Side-chain substitutions in a minibinder against a thiamine pyrophosphate-dependent enzyme

The target is a thiamine pyrophosphate-dependent enzyme from Streptosporangiales.

Target sequence: MTPQPMTPQPMTPQPTIPPTTTPVMNSTEALEALIKCSGHQPVVFTTGYTCRRAYALHDAPNHFYMTGSMGLAGAIGTGLALADPATPVLVVDGDGSLLMNPANSLLATAYDVHNLHHVVLDNGRNESTGGQPTVAAGVRFPHLASGLGYRDARTVNDVHELAGRLGELTRDGGRGPTFTHCPVTDAGAHPGERVDIPLPEISQRLADWLAQHRRGRV

Starting binder sequence: SLLEEFKKFLKKSKNSTEAAKKFAEYLKKEAKKKAKDDDDEAAALEAMLKTQIGGILAGIRLVLDPNN

Computed backbone of the complex, before any changes:
């Protein structure tokens, strides 16, 4: 009597993002969704190609381009959010910036900065250093963010999911601090342009915009 | 709230730079209080404040500084 072969069952679990999956959303499409959302709240774009692409796609007075200093986009965004709790603040970062300074997240979570919404564009490279690979492929970003104390951490995989997420966080009053992981490819992405606006002017126009925005709510 | 504390330092200071220094010291004290029974968390938060406080204060001043 020959034993029947057992049907193998898939073993649990693999990492939630397999290393061979190519993102369907590129960096330009993600930034376009963020820019469409930005007419009603400040957006801080991290240094490098993130801010250069955002600038080239559409500039506005409520966009803050973090030129020069890697890792400070979150700090500026945290300060904005603390000072005006009624206004959602978007911070757009790369995976390289997050992995170099994960302790930045402790300020947002330790002080329960409910109007701070962190968006990480994950292309697996550090664009501020010329595109050097990061260890992002092995990182389960929503789990990392939850361990750091973010209230709501999730991955969005296409532009429709991203746009819906941004609407929840901004128009619908989503309570943060939140974390949104956006796997992106740079294939076909806009090359970006140098941000020609001096940092003092970037700062002053955002300050003016915030003053007008706050008076409109009083 | 942290907003109300910063406003107090602005009123007591001759300029926003002095207010920012006083607020940075306030945040360091609050970090120690929040992590009183967890020395590793207190050390991590203090280290973060040392590297990031300038950016946080820059963001606060963009909202609260009336200088256009």
């Amino acid at each position: 009597m020959t034993p029947q072969p057992m049907t193998p069952q898939p073993m649990t679990p693999q990492p939630t993002i397999p290393p061979t999956t190519t993102p369907v959303m590129n960096s330009t499409e993600a930034l376009e969704a963020l820019i469409k959302c930005s007419g009603h709240q400040p957006v801080v774009f991290t240094t490098g190609y993130t801010c250069r692409r955002a600038y080239a796609l559409h500039d506005a007075p409520n966009h803050f381009y973090m030129t020069g200093s890697m890792g400070l986009a979150g700090a500026i965004g945290t300060g904005l959010a603390l000072a005006d709790p009624a206004t959602p603040v978007l911070v757009v970062d790369g995976d390289g910036s997050l992995l170099m300074n994960p302790a930045n997240s402790l300020l947002a979570t330790a002080y329960d900065v409910h109007n701070l919404h962190h968006v990480v564009l994950d292309n697996g490279r550090n664009e501020s250093t010329g595109g050097q690979p990061t260890v992002a492929a092995g990182v389960r970003f929503p789990h990392l963010a939850s361990g750091l104390g973010y209230r709501d951490a999730r991955t969005v995989n296409d532009v429709h999911e991203l746009a819906g997420r941004l609407g929840e966080l901004t128009r619908d009053g989503g309570r943060g601090p939140t974390f949104t992981h956006c796997p992106v490819t740079d294939a076909g992405a806009h090359p970006g342009e140098r941000v020609d606006i001096p940092l003092p002017e970037i700062s002053q126009r955002l300050a003016d915009w915030l003053a007008q925005h706050r008076r409109g709510r009083v | 709230s942290l907003l109300e504390e910063f406003k107090k330092f602005l009123k007591k200071s001759k300029n926003s730079t002095e207010a920012a220094k006083k607020f940075a010291e306030y945040l360091k004290k609050e970090a120690k209080k929040k992590a009183k029974d967890d020395d590793d968390e207190a050390a991590a938060l203090e280290a973060m404040l040392k590297t990031q406080i300038g950016g946080i204060l820059a963001g606060i001043r963009l909202v609260l500084d009336p200088n256009n």

Every structure and every effect on binding described here is a computer prediction, not a measurement.

With the starting binder as the reference, what follows from T to M at position 51 and Q to N at position 52, both in helix 3?

Result: Predicted affinity holds steady, and the reference stays. Binder residue 51 only grazes target L72 in either form. The shorter amide of N52 keeps target A75, trades L107 for N104 and hydrogen-bonds to N101, so the contacts shift without a net benefit.

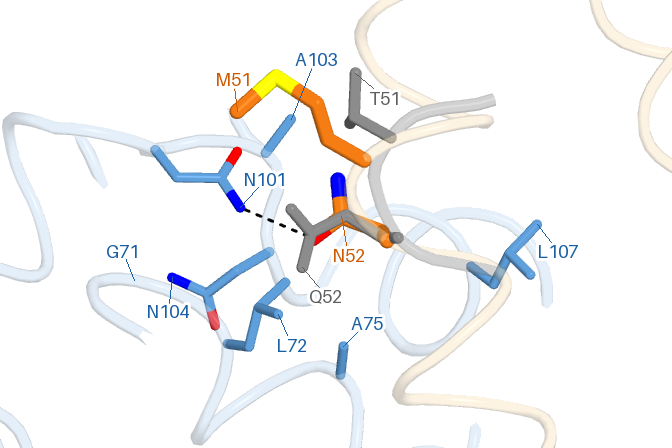
T to M at position 51 and Q to N at position 52, with old side chains gray, new ones orange and target residues, including L72, A75 and N101, blue. Throughout, dashed lines are the polar contacts of just the one model drawn; the description keeps to bonds found in a majority of the models.

What happens with L to N at position 2, in helix 1, and L to T at position 49, in helix 3?

Result: Predicted affinity falls. Binder N2 keeps target Y111 but loses L82, T49 lets go of target L107, and binder Q52 slips off target A75. Both substitutions replace leucine with a smaller, polar side chain, which probably covers this hydrophobic surface less well.

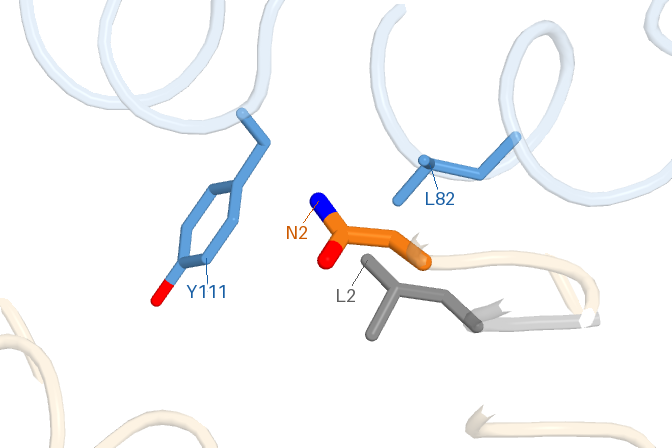
L to N at position 2, beside target L82 and Y111.

How does a candidate fare with A to I at position 31, in helix 2, and L to I at position 49?

Result: Predicted binding is about the same, so neither is kept. Binder A31 only brushes target Y111, whereas the larger I31 reaches target L107. Binder I49 meanwhile loses that same leucine, so the gain and the loss may cancel.

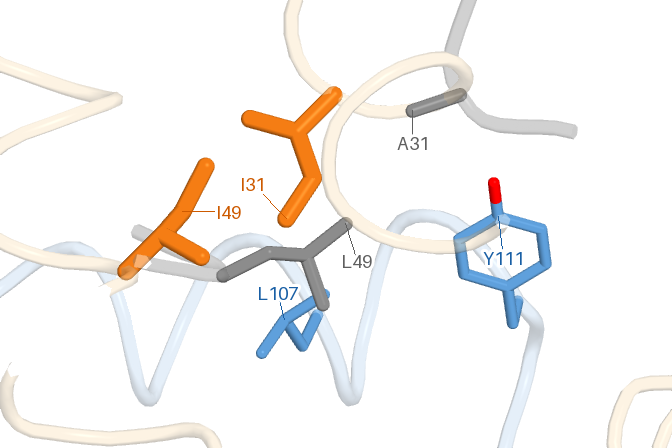
A to I at position 31 and L to I at position 49, near target L107 and Y111.

What if Q to N at position 52 is paired with G to A at position 55, also in helix 3?

Result: The pair is predicted to boost binding, and this candidate becomes the reference. Binder N52 again gives up target L107 and hydrogen-bonds to N101. Where glycine hardly meets the target, the new methyl group rests against its L72, A75 and I76. Since N52 brings no gain alongside M51, alanine is the likelier contributor, perhaps by filling a gap and steadying the helix.

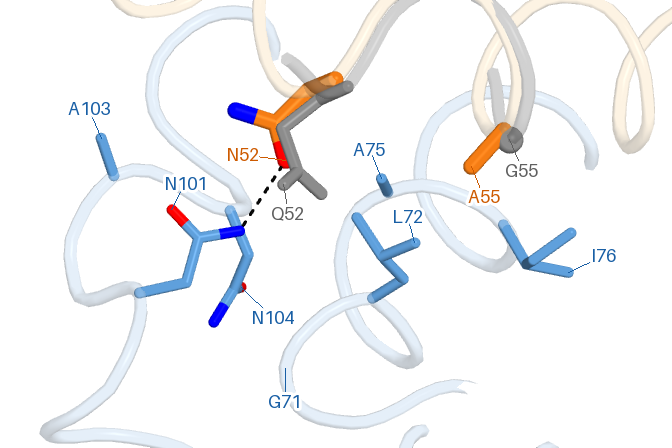
Q to N at position 52 and G to A at position 55, with target L72, A75, I76 and N101.

What is the effect of K to G at position 34, in helix 2, with A to N at position 55?

Result: Predicted affinity falls sharply, and the binder cannot be placed reliably on the target. In the reference, binder K34 lies against target A110 and Y111 and hydrogen-bonds to the A110 backbone. Glycine removes that side chain and tends to weaken helices, while N55 would bring an amide to a nonpolar patch. Either could be responsible.

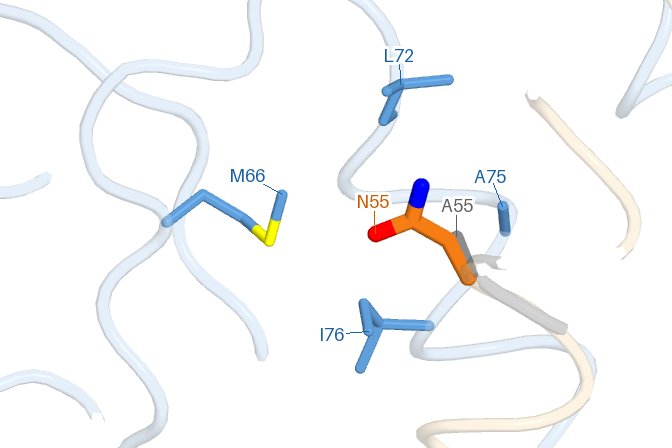
A to N at position 55, with target M66, L72, A75 and I76.

How does helix 3 respond to M to A at position 48 and L to I at position 62?

Result: Predicted affinity is essentially unchanged, and the reference stands. Binder A48 keeps target A103 and L107 but loses L106. Binder I62 adds target L206 and A207 to F64, L80 and S203. Other contacts both form and break, suggesting that packing is merely redistributed.

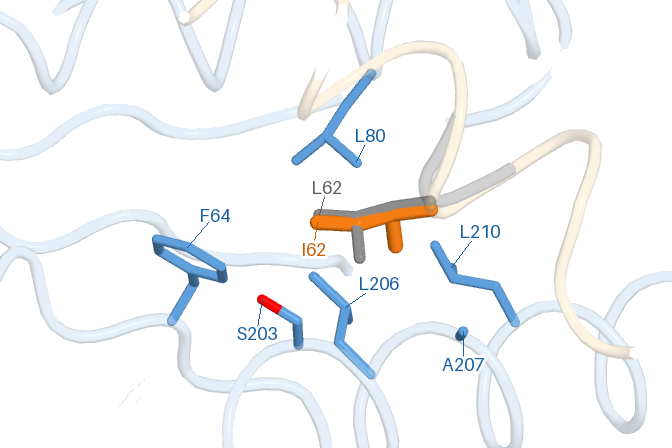
L to I at position 62, among target F64, L80, S203, L206 and A207.

What comes of E to D at position 30, in helix 2, and I to M at position 60, in helix 3?

Result: Predicted affinity rises, and both substitutions enter the reference. Binder E30 only skims target Y111, but the shorter D30 sits against it and forms a hydrogen bond. The long, flexible M60 keeps target G79 and A83 and also reaches L82. Either new interaction may account for the gain.

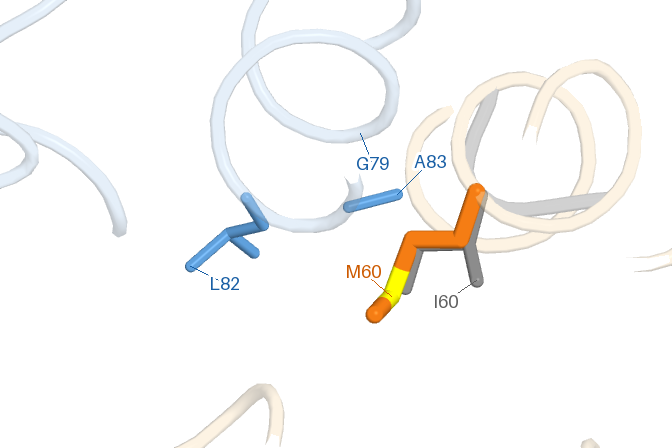
I to M at position 60, against target G79, L82 and A83.

What do L to E at position 3, in helix 1, and L to I at position 62 do together?

Result: They are predicted to diminish binding greatly. Binder L3 covers target A83 and P85, which glutamate scarcely reaches, while binder I62 again adds target L206 and A207. Because I62 is tolerated alongside A48, suspicion falls on placing a charge at a nonpolar contact.

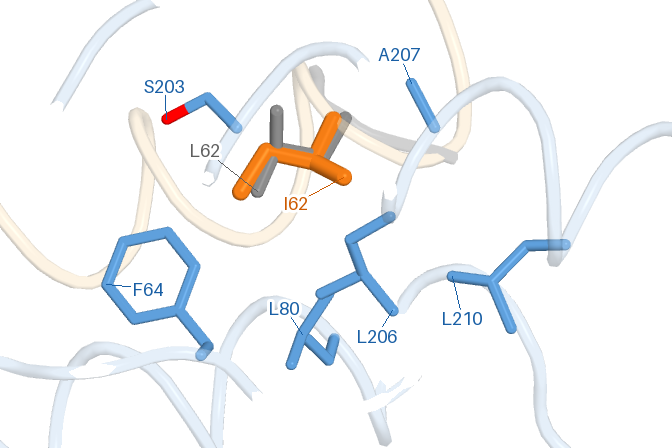
L to I at position 62, with target F64, L80, L206 and A207.

How about N to L at position 52 with V to R at position 63, late in helix 3?

Result: Predicted affinity falls steeply, with no dependable model of the complex. Leucine cannot make the hydrogen bond from binder N52 to target N101. Binder V63 nestles against target L80, A83 and R214, so arginine would bring bulk and a positive charge close to another arginine. Both explanations are inferred from the reference alone.

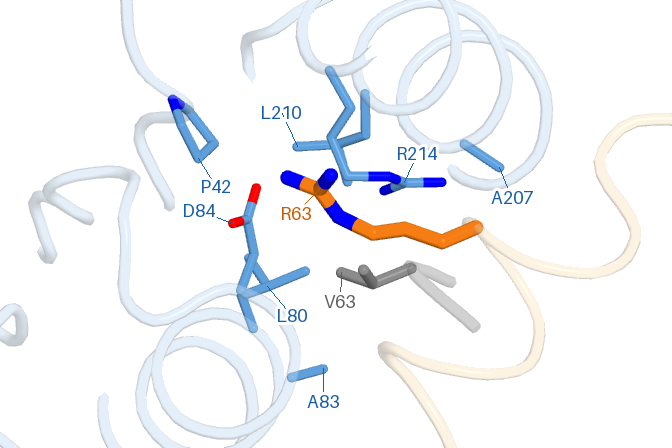
V to R at position 63, laid onto the reference pose near target L80, A83 and R214.

Where do D to I at position 30 and A to W at position 44, in helix 3, lead?

Result: This candidate is predicted to diminish binding. Binder I30 still touches target Y111 but cannot hydrogen-bond to it. W44 reaches target A103 and L106, far more than alanine does, yet binder K34 loses its hold on target A110, and binder L45 loses target L106. The large ring may be displacing useful neighbours.

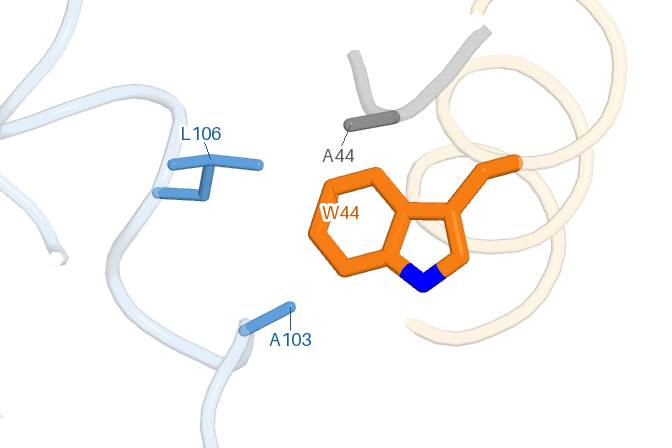
A to W at position 44, beside target A103 and L106.

What follows from K to E at position 7, in helix 1, and D to P at position 39, in helix 3?

Result: Predicted affinity rises, making this candidate the reference. Neither position has a lasting target contact before or after, so contacts do not explain the gain. An effect on overall charge, or proline stiffening the beginning of helix 3, is possible.

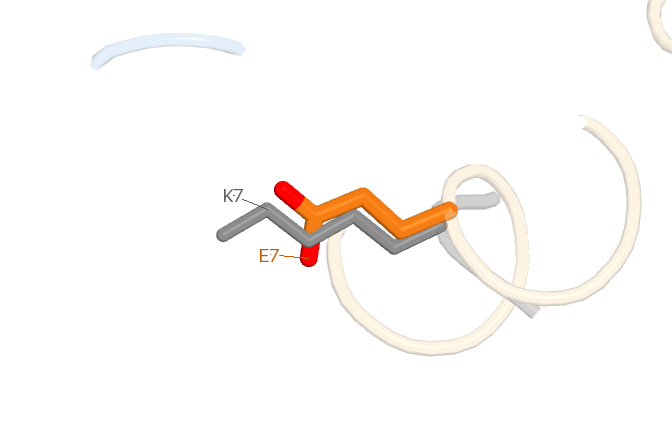
K to E at position 7, with no target residue near enough to draw.

What happens when A to I at position 31 is combined with M to A at position 48?

Result: The combination is predicted to boost binding and joins the reference. Binder I31 takes up target L107 as binder L27 releases it, and A48 retains only target L106. Binder L49 now meets L107 too, while binder N52 gains target N104 and a hydrogen bond to the A103 backbone. Each substitution appears earlier in a neutral candidate, so adding bulk at one site may help when room is made at the other, although the reference has also changed.

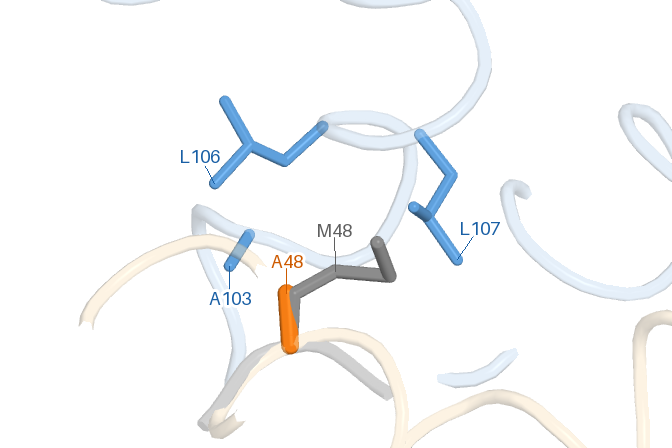
M to A at position 48, with target A103, L106 and L107.

How does L to I at position 62 fare with N to S at position 67, in the binder's terminal loop?

Result: Predicted affinity stays level, and neither is adopted. Binder I62 once more adds target L206 and A207, while S67 loses a glancing contact with target Q204. Touching more residues need not improve a design.

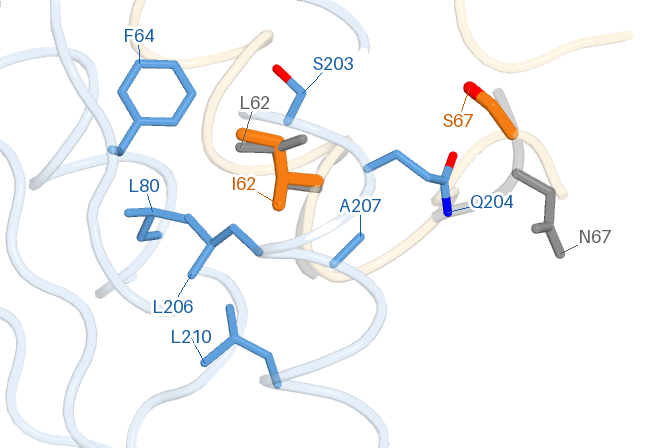
L to I at position 62 and N to S at position 67, near target F64, L80, Q204 and L206.

What is the effect of L to I at position 27, in helix 2, and A to W at position 55?

Result: Little change in binding is predicted, so the reference remains. Binder W55 keeps target L72, A75 and I76 and adds M66, so a large nonpolar group can fit. Losses may offset this: binder I27 draws back from target Y111, binder N52 loses its bond to target A103, and binder L62 leaves target F64.

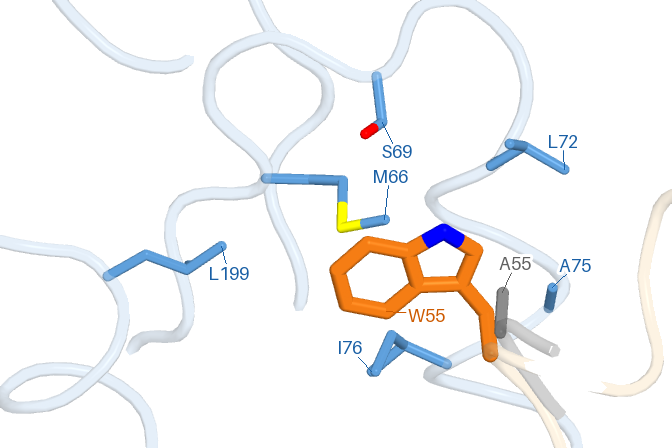
A to W at position 55, among target M66, L72, A75 and I76.

What if L to E at position 3 comes with A to L at position 44?

Result: Predicted affinity falls. Binder E3 keeps target P85 but loses A83. Binder L44 settles on target L106 and binder I31 gains target Y111, yet these additions do not compensate. Glutamate in place of a hydrophobic contact is again the likelier cause.

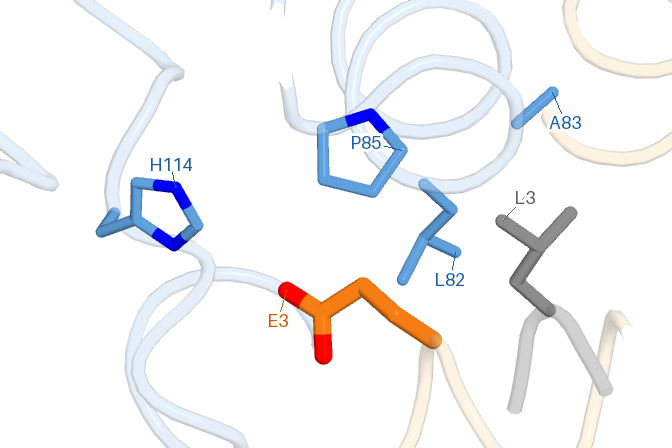
L to E at position 3, near target L82, A83 and P85.

What comes of L to M at position 2 together with L to M at position 45, in helix 3?

Result: The pair is predicted to diminish binding severely. Binder M2 keeps target L82 and Y111, but M45 loses target L106 and only grazes A110. Binder I31 also leaves target L107, and binder K34 loses its packing and hydrogen bond at target A110. The losses cluster around position 45, suggesting that leucine's branched shape matters there, though neither substitution is tested alone.

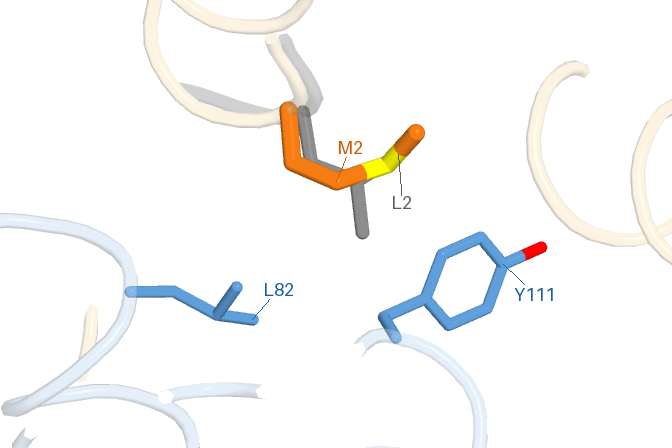
L to M at position 2, against target L82 and Y111.

How do L to E at position 3 and L to I at position 62 behave on the present reference?

Result: Predicted affinity falls, less steeply than with the same pair before. Binder E3 holds target A83 but loses P85, while binder I62 adds target L206 and A207 and binder I31 gains target Y111. Every candidate with E3 loses ground, whereas those with I62 but no E3 stay level, which points to the glutamate.

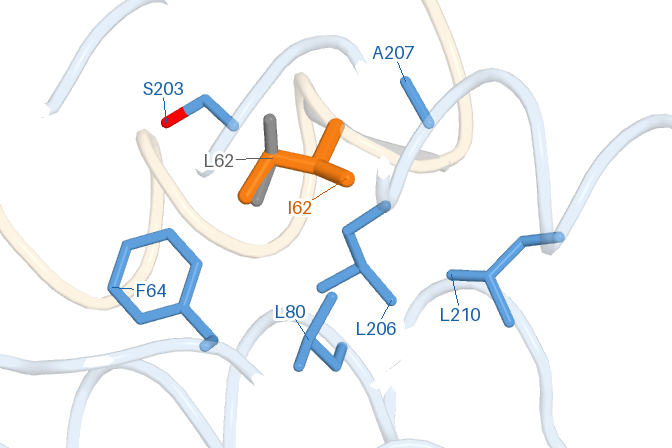
L to I at position 62, surrounded by target F64, L80, S203, L206 and A207.

The best design is the standing reference, with a predicted affinity far above that of the starting binder. It carries K to E at position 7, E to D at position 30, A to I at position 31, D to P at position 39, M to A at position 48, Q to N at position 52, G to A at position 55 and I to M at position 60.

Final binder sequence: SLLEEFEKFLKKSKNSTEAAKKFAEYLKKDIKKKAKDDPDEAAALEAALKTNIGAILAGMRLVLDPNN

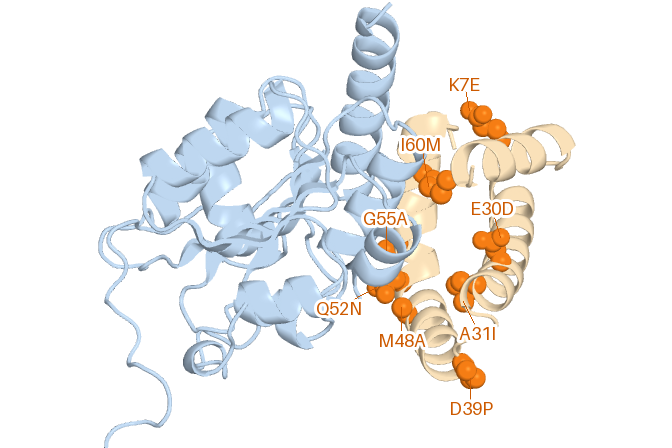
The whole final complex, with the target pale blue, the binder pale orange and the substituted side chains as orange spheres.

The predictions favor a broad hydrophobic face. Binder L2, L3 and M60 cover the target's G79 to P85 stretch, and binder A55 and I56 sit around target A75. Binder I31, L45, a small A48 and L49 fit around target L106, L107 and A110, while binder L62 and V63 cover target L80 and its neighbours. Polar side chains are favored where they have hydrogen-bond partners: binder D30 with target Y111, K34 with the target A110 backbone, and N52 with target N101 and the A103 backbone.

Since substitutions come in pairs, the cautions are inferences. The predictions argue against charge at binder positions 3 and 63, polar groups at 2, 49 and 55, methionine in place of the leucines at 2 and 45, and removal of those hydrogen bonds. Extra bulk at 44 or 55 adds contacts without a predicted gain in the pairs tried.